Researcher: The target is a polyketide cyclase from the Terrabacteria group.

Target sequence: MSNELVIEAPEGLPFLDYSREFDAPVKALFRAYTDRELFEQWFGPEGMPLAVHRFDPQTGGGFRYVVQGPDQEWGFHGVYHEVRPDELIIQTYQFEQDPAGGVSLEFQRFEELPDGRSRISVHGISPSVASRDALDGMREGIKDDFDALEKVLARGIPVGA

Starting minibinder sequence: MERVRIVFKDKETGERYAKEYPEEEFDEFKREKYLQYKDTLDEAEAYRQILKDLLKEFKEAYQ

Modelled complex:
């Protein structure tokens, strides 16, 4: 079993597909995406403040956050088309400082694995191959986020929270 | 009144800081600091100093 990020950018298609396994049950993994306190512990670059203007991870909800970078702000927003507990998040997402890159659609599937493990698989669809290539250039950030998520899950989910 | 939650993970210590502000108050903090620095620092330097000031206030609030 591998806890390494698997990421593929099929040539000539506007898809970005990535997945990772975690040593935690699917309910804990899903909660890390939908509980604000947990989400804040892993999501976003270390060393730069994240301004969270909206975090409403439910069907019909939305989000907006802005990374406070050293020279400028980097804003991201989207809507949650569907949030199906422990199973699926379908969301849009757009980088605000390159609006020509357009809106991407992400299908995030959560799977329970044997022995108390889980997997997330993301199928991303961009408006163009060029927009997909820009997202593929963020591979290090995706890896860093998942590495941080692994550490959060390893600490366990607080009882009675 | 809209609110914004500022989250920061210190890369060197691994400590996480999070604090919620009225959005207007956060905007005012940034504006006041920009006005303080704009005559002596270029824009990028001013922004970096504002972030340092913000992080210092976060750490002091957690003392």
């Amino acid at each position: 079993m591998s806890n390494e990020l698997v990421i593929e950018a099929p040539e000539g298609l506007p898809f970005l597909d990535y997945s990772r396994e975690f040593d935690a049950p699917v309910k804990a993994l899903f909660r890390a995406y939908t509980d604000r306190e947990l989400f804040e512990q892993w999501f976003g670059p270390e060393g730069m403040p994240l301004a969270v203007h909206r975090f409403d991870p439910q069907t019909g909800g939305g989000f907006r956050y802005v990374v406070q970078g050293p020279d400028q702000e980097w804003g991201f927003h989207g809507v949650y088309h569907e949030v199906r507990p422990d199973e699926l998040i379908i969301q849009t997402y757009q980088f605000e400082q390159d609006p020509a890159g357009g809106v991407s659609l992400e299908f995030q599937r959560f799977e329970e694995l044997p022995d108390g493990r889980s997997r997330i698989s993301v199928h991303g669809i961009s408006p163009s191959v060029a927009s997909r290539d820009a997202l593929d250039g963020m591979r290090e950030g995706i890896k860093d986020d998942f590495d941080a998520l692994e550490k959060v899950l390893a600490r366990g989910i607080p009882v009675g929270a | 009144m809209e609110r914004v939650r500022i989250v920061f993970k210190d890369k060197e210590t691994g400590e996480r800081y999070a604090k919620e502000y009225p959005e207007e108050e956060f905007d005012e903090f940034k504006r006041e600091k920009y006005l303080q620095y704009k005559d002596t620092l270029d824009e990028a330097e001013a922004y970096r100093q504002i972030l340092k000031d913000l992080l210092k206030e976060f750490k002091e609030a957690y003392q």

What is the site like?

Modeller: It is an exposed strand edge flanked by loops and an acidic stretch of helix. The binder's first strand pairs with the backbone of target Gly47, Leu50 and Val52, while its second helix meets the loop around target Pro70. All structures and binding effects here are computed, not measured.

Researcher: What does R16K do, on the binder's second strand?

Modeller: Arg16 forms salt bridges with target Glu37 and Glu40 and rests against Gln41. Predicted affinity is essentially unchanged, so the starting design remains the incumbent, the best so far. Lysine keeps only the contact with target Gln41, suggesting that those salt bridges add little here.

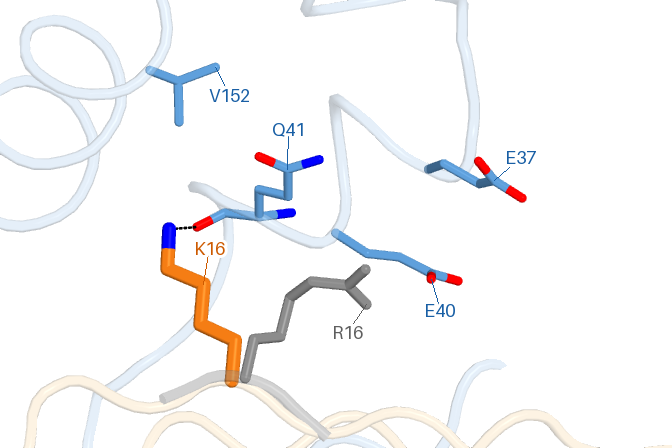
R16K beside target Glu37, Glu40 and Gln41, with the old side chain gray, the new one orange and target residues blue. The close-ups each come from a single predicted structure, whose polar contacts are dashed; the text follows the consensus of the predictions, so the two can differ.

Researcher: And R3H/F8Y, on the first strand?

Modeller: Arg3 grazes target His53, and Phe8 lies against target Gly47, Met48 and Pro49. The pair is expected to help and becomes the incumbent. Both replacements keep those contacts. Elsewhere, binder Phe26 and Leu54 reach target Ala51 and Pro49, while binder Tyr47 loses some packing. Neither mutation can be credited separately.

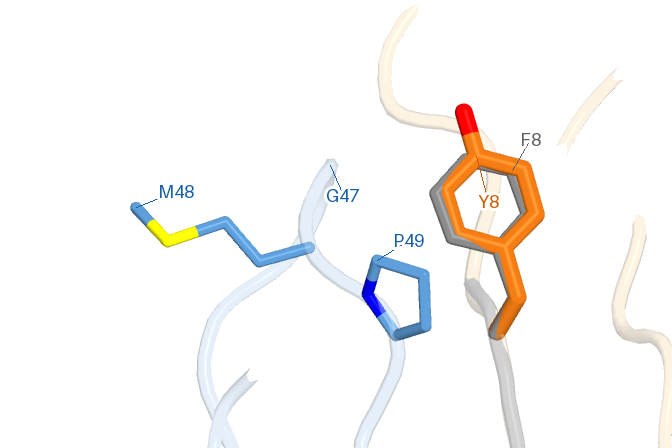
F8Y with target Gly47, Met48 and Pro49.

Researcher: What about K9Q/K11G?

Modeller: Lys9, on the first strand, hydrogen-bonds to the backbone of target Trp42, Phe43 and Gly44. Both it and Lys11, in the following loop, touch target Glu46. Predicted affinity is much lower. Gln9 retains only the backbone pairing with target Gly47, and Gly11 hardly reaches the target. Removing positive charge near backbone carbonyls and a glutamate is a likely cause.

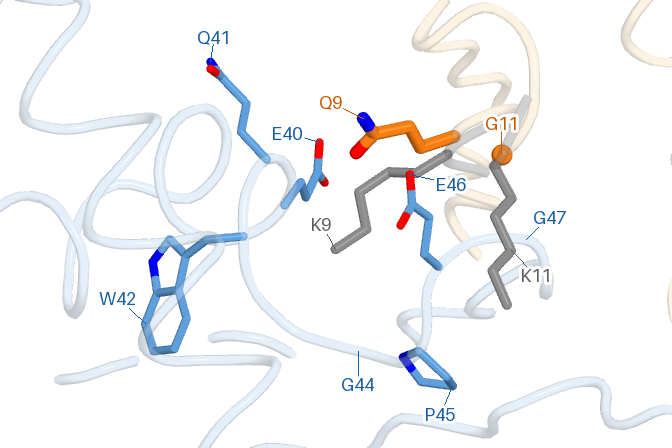
K9Q/K11G with target Trp42, Gly44, Glu46 and Gly47.

Researcher: How does V4L/R5K/A18V fare?

Modeller: On the first strand, Val4 covers target Ala51 through His53, and Arg5 forms a salt bridge with target Glu40, which the second strand's Ala18 brushes. This step is expected to hurt. Leu4 and Lys5 keep similar contacts, Val18 makes no lasting one, and binder Glu23 loses its hydrogen bond to target His53. Extra bulk may disturb the fit, but the contacts single out no cause.

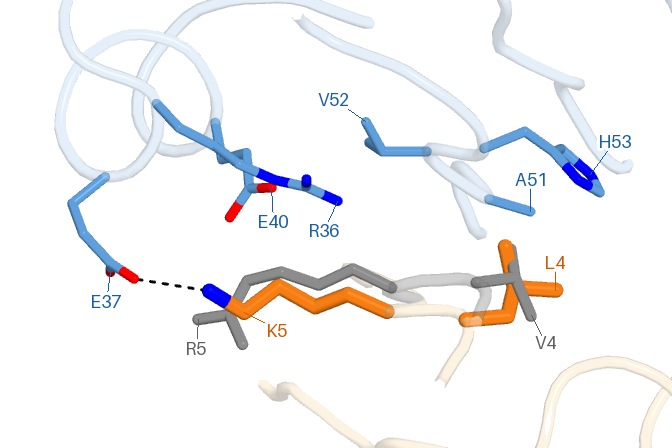
V4L/R5K with target Arg36, Glu40, Ala51 and His53.

Researcher: What happens with K9D/R48Q/L51F?

Modeller: Lys9 holds the target loop as before. On the second helix, Arg48 touches target Pro70 and pairs with Asp71, while Leu51 sits against target Pro49 and Pro70. These mutations are expected to hurt greatly. Asp9 keeps only its backbone pairing and Gln48 loses the salt bridge, although Phe51 gains contacts. Acid near target Glu46 is plausibly unfavorable, but its effect is not isolated.

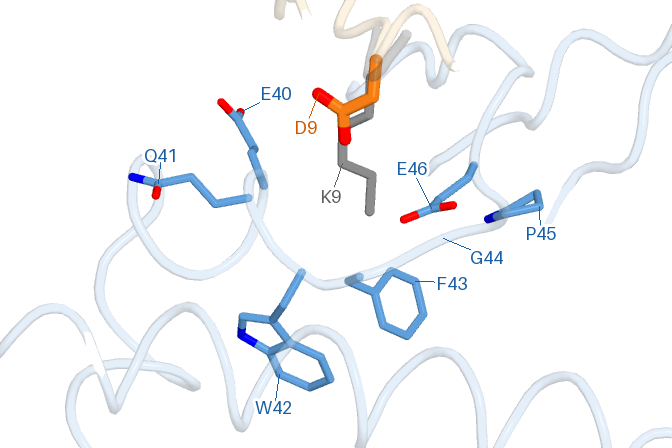
K9D with target Trp42, Phe43, Gly44 and Glu46.

Researcher: And F26W/F58L, one in each binder helix?

Modeller: Phe26 touches target Ala51, and Phe58 has no persistent target contact. Predicted affinity is higher, making this the incumbent. Trp26 still meets target Ala51, while binder Tyr47 gains packing against target Gly69 and Pro70 and a hydrogen bond to that glycine's backbone. Either mutation might help the helices settle against the target.

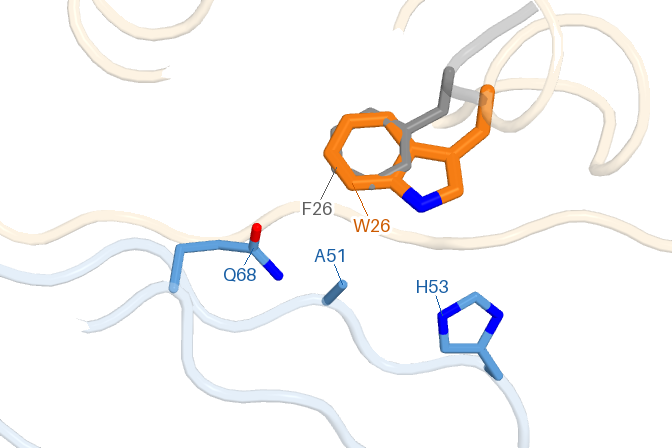
F26W with target Ala51, His53 and Gln68.

Researcher: What does Y8F/Y47E give?

Modeller: Tyr8 lies along target Gly47 to Pro49. Tyr47, on the second helix, spans target Gly69 to Gln72 and hydrogen-bonds to that loop's backbone. The result is far lower predicted affinity. Phe8 preserves its contacts, but Glu47 touches only target Asp71. Lost ring packing and neighboring negative charges make position 47 the likelier cause.

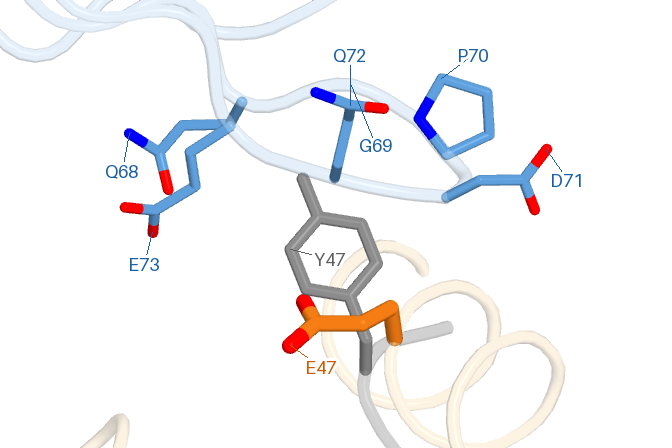
Y47E with target Gln68 through Glu73.

Researcher: How about V7Y/L51S?

Modeller: Val7 pairs with the backbone of target Leu50 and leans on Glu40, and binder Leu51 now touches target Gln68. This is expected to hurt severely. The variant cannot be placed reliably, so its contacts are unknown. Tyrosine might crowd the paired strands, or serine might weaken the helix's hydrophobic packing.

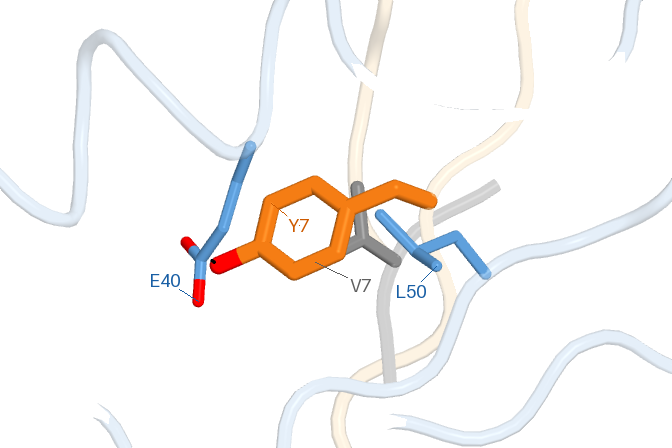
V7Y with target Glu40 and Leu50.

Researcher: And I6V/Y47L?

Modeller: Ile6, on the first strand, rests on target Ala51, and binder Tyr47 covers the loop around target Pro70. Predicted affinity is much lower. No dependable binding arrangement emerges. Both side chains shrink, so either might leave a gap.

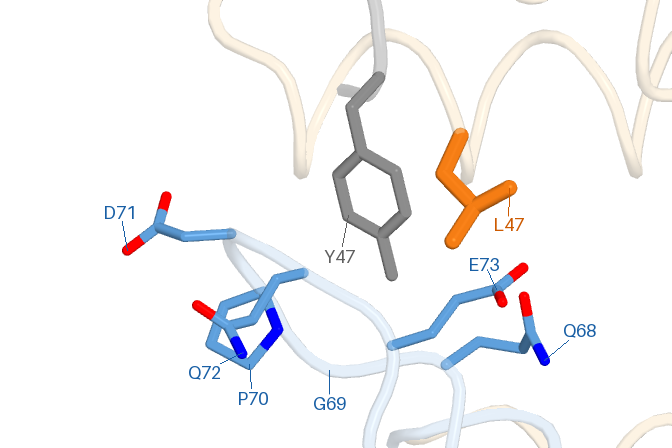
Y47L laid onto the earlier design's pose, with target Gln68 through Glu73.

Researcher: What about Y47L alone?

Modeller: It replaces the same tyrosine, with its hydrogen bonds to target Gly69 and Gln72. Even alone, it is expected to hurt greatly. Leu47 reaches only target Asp71, and this mutation could account for the previous step. Since a neutral replacement also fares badly, the ring's reach and its hydroxyl probably matter beyond any charge effect.

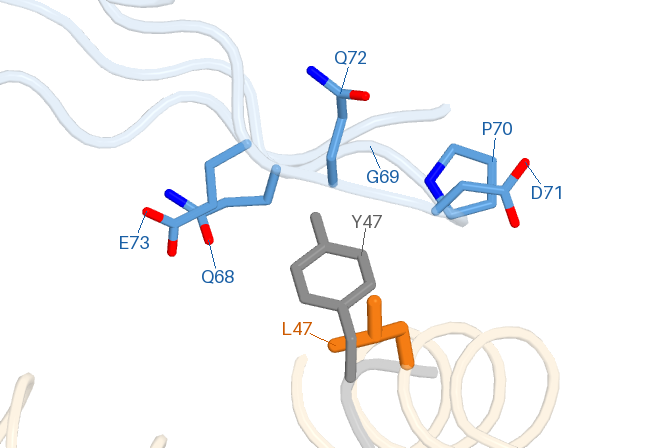
Y47L with target Gln68 through Glu73.

Researcher: What follows from Y8K/K11Y/K30E?

Modeller: Tyr8 covers target Gly47 to Pro49, Lys11 now skims target Glu46 and Gly47, and Lys30, on the first helix, forms a salt bridge with target Glu73. Predicted affinity comes out far lower. With no trustworthy placement, I can only suspect the lost aromatic packing or repulsion between binder Glu30 and target Glu73.

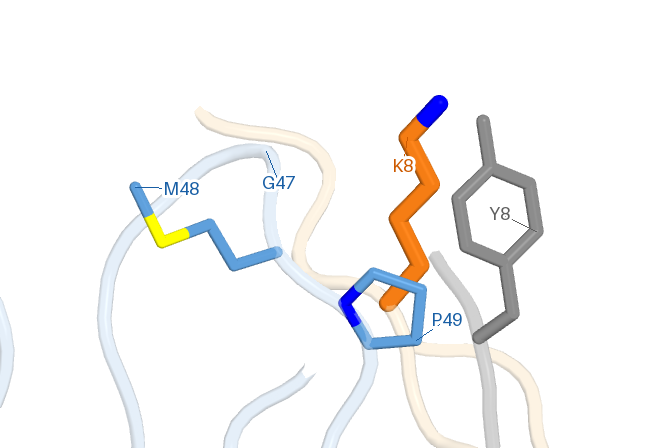
Y8K with target Gly47, Met48 and Pro49.

Researcher: And Y8F by itself?

Modeller: That removes the hydroxyl from the ring lying on target Gly47 to Pro49. It is expected to help, and joins the incumbent. Phe8 keeps those contacts, binder Arg16 gains a salt bridge with target Glu40, and binder Trp26 reaches target Gln68, though binder Tyr47 loses hydrogen bonds. The ring apparently suffices, which further implicates Y47E in the earlier pair.

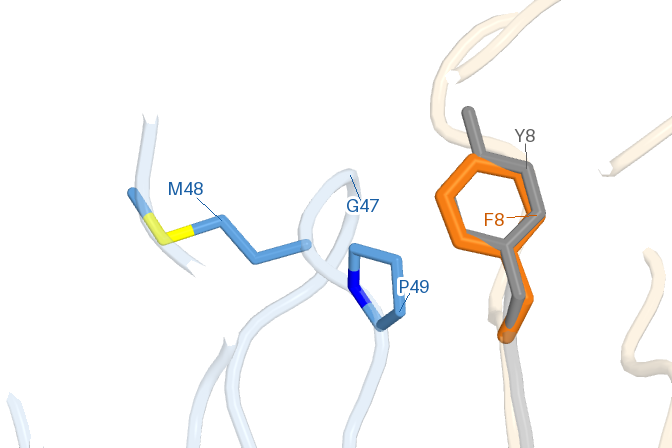
Y8F with target Gly47, Met48 and Pro49.

Researcher: What does F8Y/K11P/D27Y do?

Modeller: Phe8 sits on that same patch, Lys11 only brushes target Glu46 and Gly47, and Asp27, on the first helix, has no stable target contact. Predicted affinity is higher, so all three carry forward. Tyr8 touches target Met48 and Pro49, Pro11 makes no lasting contact, and Tyr27 grazes target His53. Binder Lys9 trades its hydrogen bonds to the loop for a salt bridge with target Glu46, while binder Arg16 gains contacts with target Gln41 and Trp42. Proline may stiffen the binder's loop. Given the previous step, the gain may come despite the tyrosine at position 8.

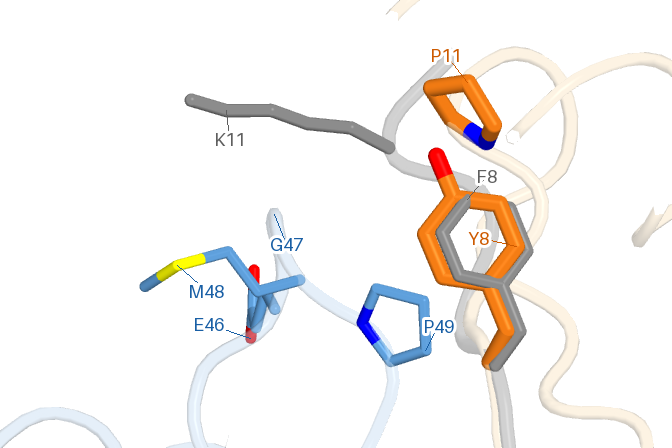
F8Y/K11P with target Glu46 through Pro49.

Researcher: How does Y8H/A18M/L54Q compare?

Modeller: Tyr8 and the second helix's Leu54 both press on target Pro49, while Ala18 lightly touches target Glu40. The combination is expected to hurt badly. Its placement is uncertain, but more polar side chains around target Pro49 could spoil a hydrophobic patch, and methionine could add crowding.

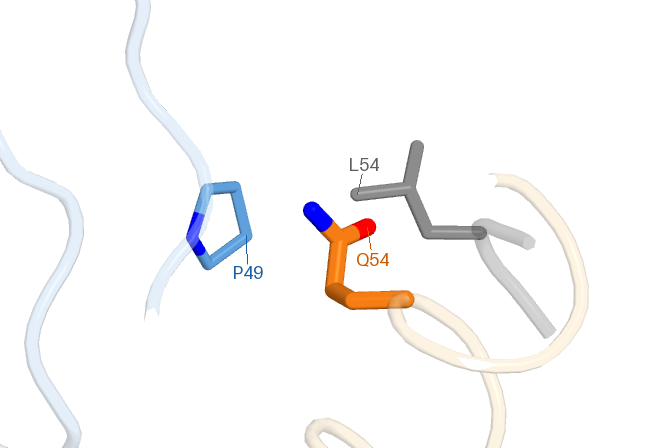
L54Q laid onto the earlier design's pose, with target Pro49.

Researcher: And K9A/R16Y?

Modeller: Lys9 pairs with target Glu46, and Arg16 hydrogen-bonds to the backbone of target Glu40, Gln41, Phe43 and Gly44. Much lower predicted affinity results. Ala9 loses steady contact. Tyr16 lies against target Glu40 and Gln41 but hydrogen-bonds only to the latter. This region seems to favor long, positively charged donors.

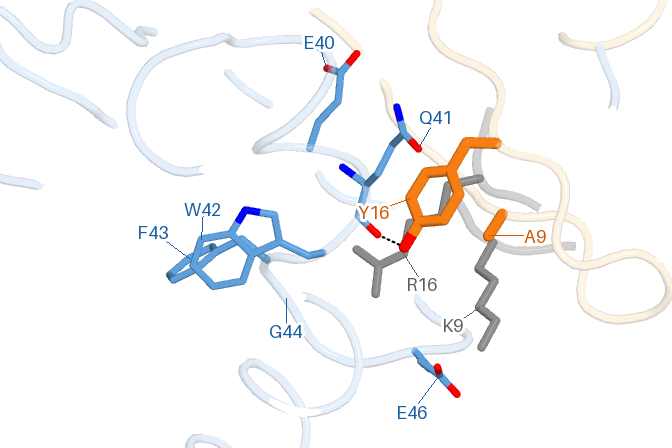
K9A/R16Y with target Glu40 through Gly44 and Glu46.

Researcher: What about I6V/Y47S?

Modeller: Ile6 touches target Ala51, while Tyr47 now bonds to the backbone of target Gln68 and covers Gly69 and Pro70. This step is expected to hurt, so the incumbent stays. The binder shifts, Val6 keeps its contact, and Ser47 hydrogen-bonds to the backbone of target Pro70. That rearrangement may partly offset the missing ring.

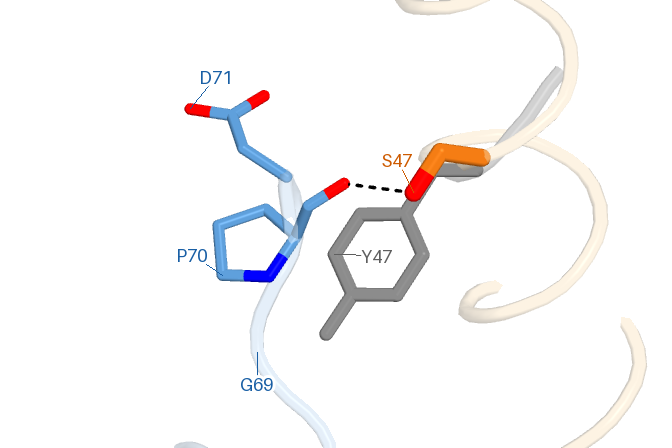
Y47S with target Gly69, Pro70 and Asp71, the old binder laid onto the new pose.

Researcher: Which design is best overall?

Modeller: The one carrying R3H/F8Y/K11P/F26W/D27Y/F58L. Its predicted affinity is far higher than the starting design's, and its interface is modelled with confidence.

Final sequence: MEHVRIVYKDPETGERYAKEYPEEEWYEFKREKYLQYKDTLDEAEAYRQILKDLLKELKEAYQ

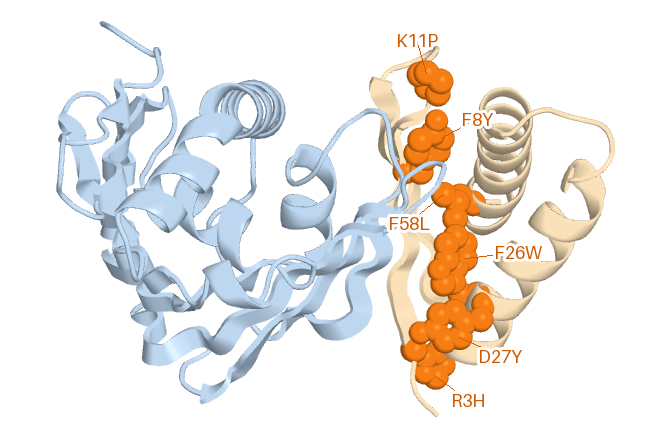
The final complex, with the target pale blue, the binder pale orange and side chains that differ from the start as orange spheres.

Researcher: What does this target want from a binder?

Modeller: The predictions favor a paired strand with compact hydrophobic residues at binder positions 4, 6 and 7, and Arg5 facing target Glu40. Around target Pro49, they favor phenylalanine or tyrosine at binder position 8, supported by Leu51 and Leu54. Positive donors at binder positions 9 and 16 suit target Glu40 through Glu46, and binder Lys30 complements target Glu73. Tyrosine at binder position 47 is preferred against the loop around target Pro70.

They disfavor shrinking that tyrosine, stripping the charge from position 9, making the hydrophobic patch polar, or placing acids beside the target's acids. Most of these preferences rest on combined mutations, and the most direct evidence is at binder positions 8 and 47.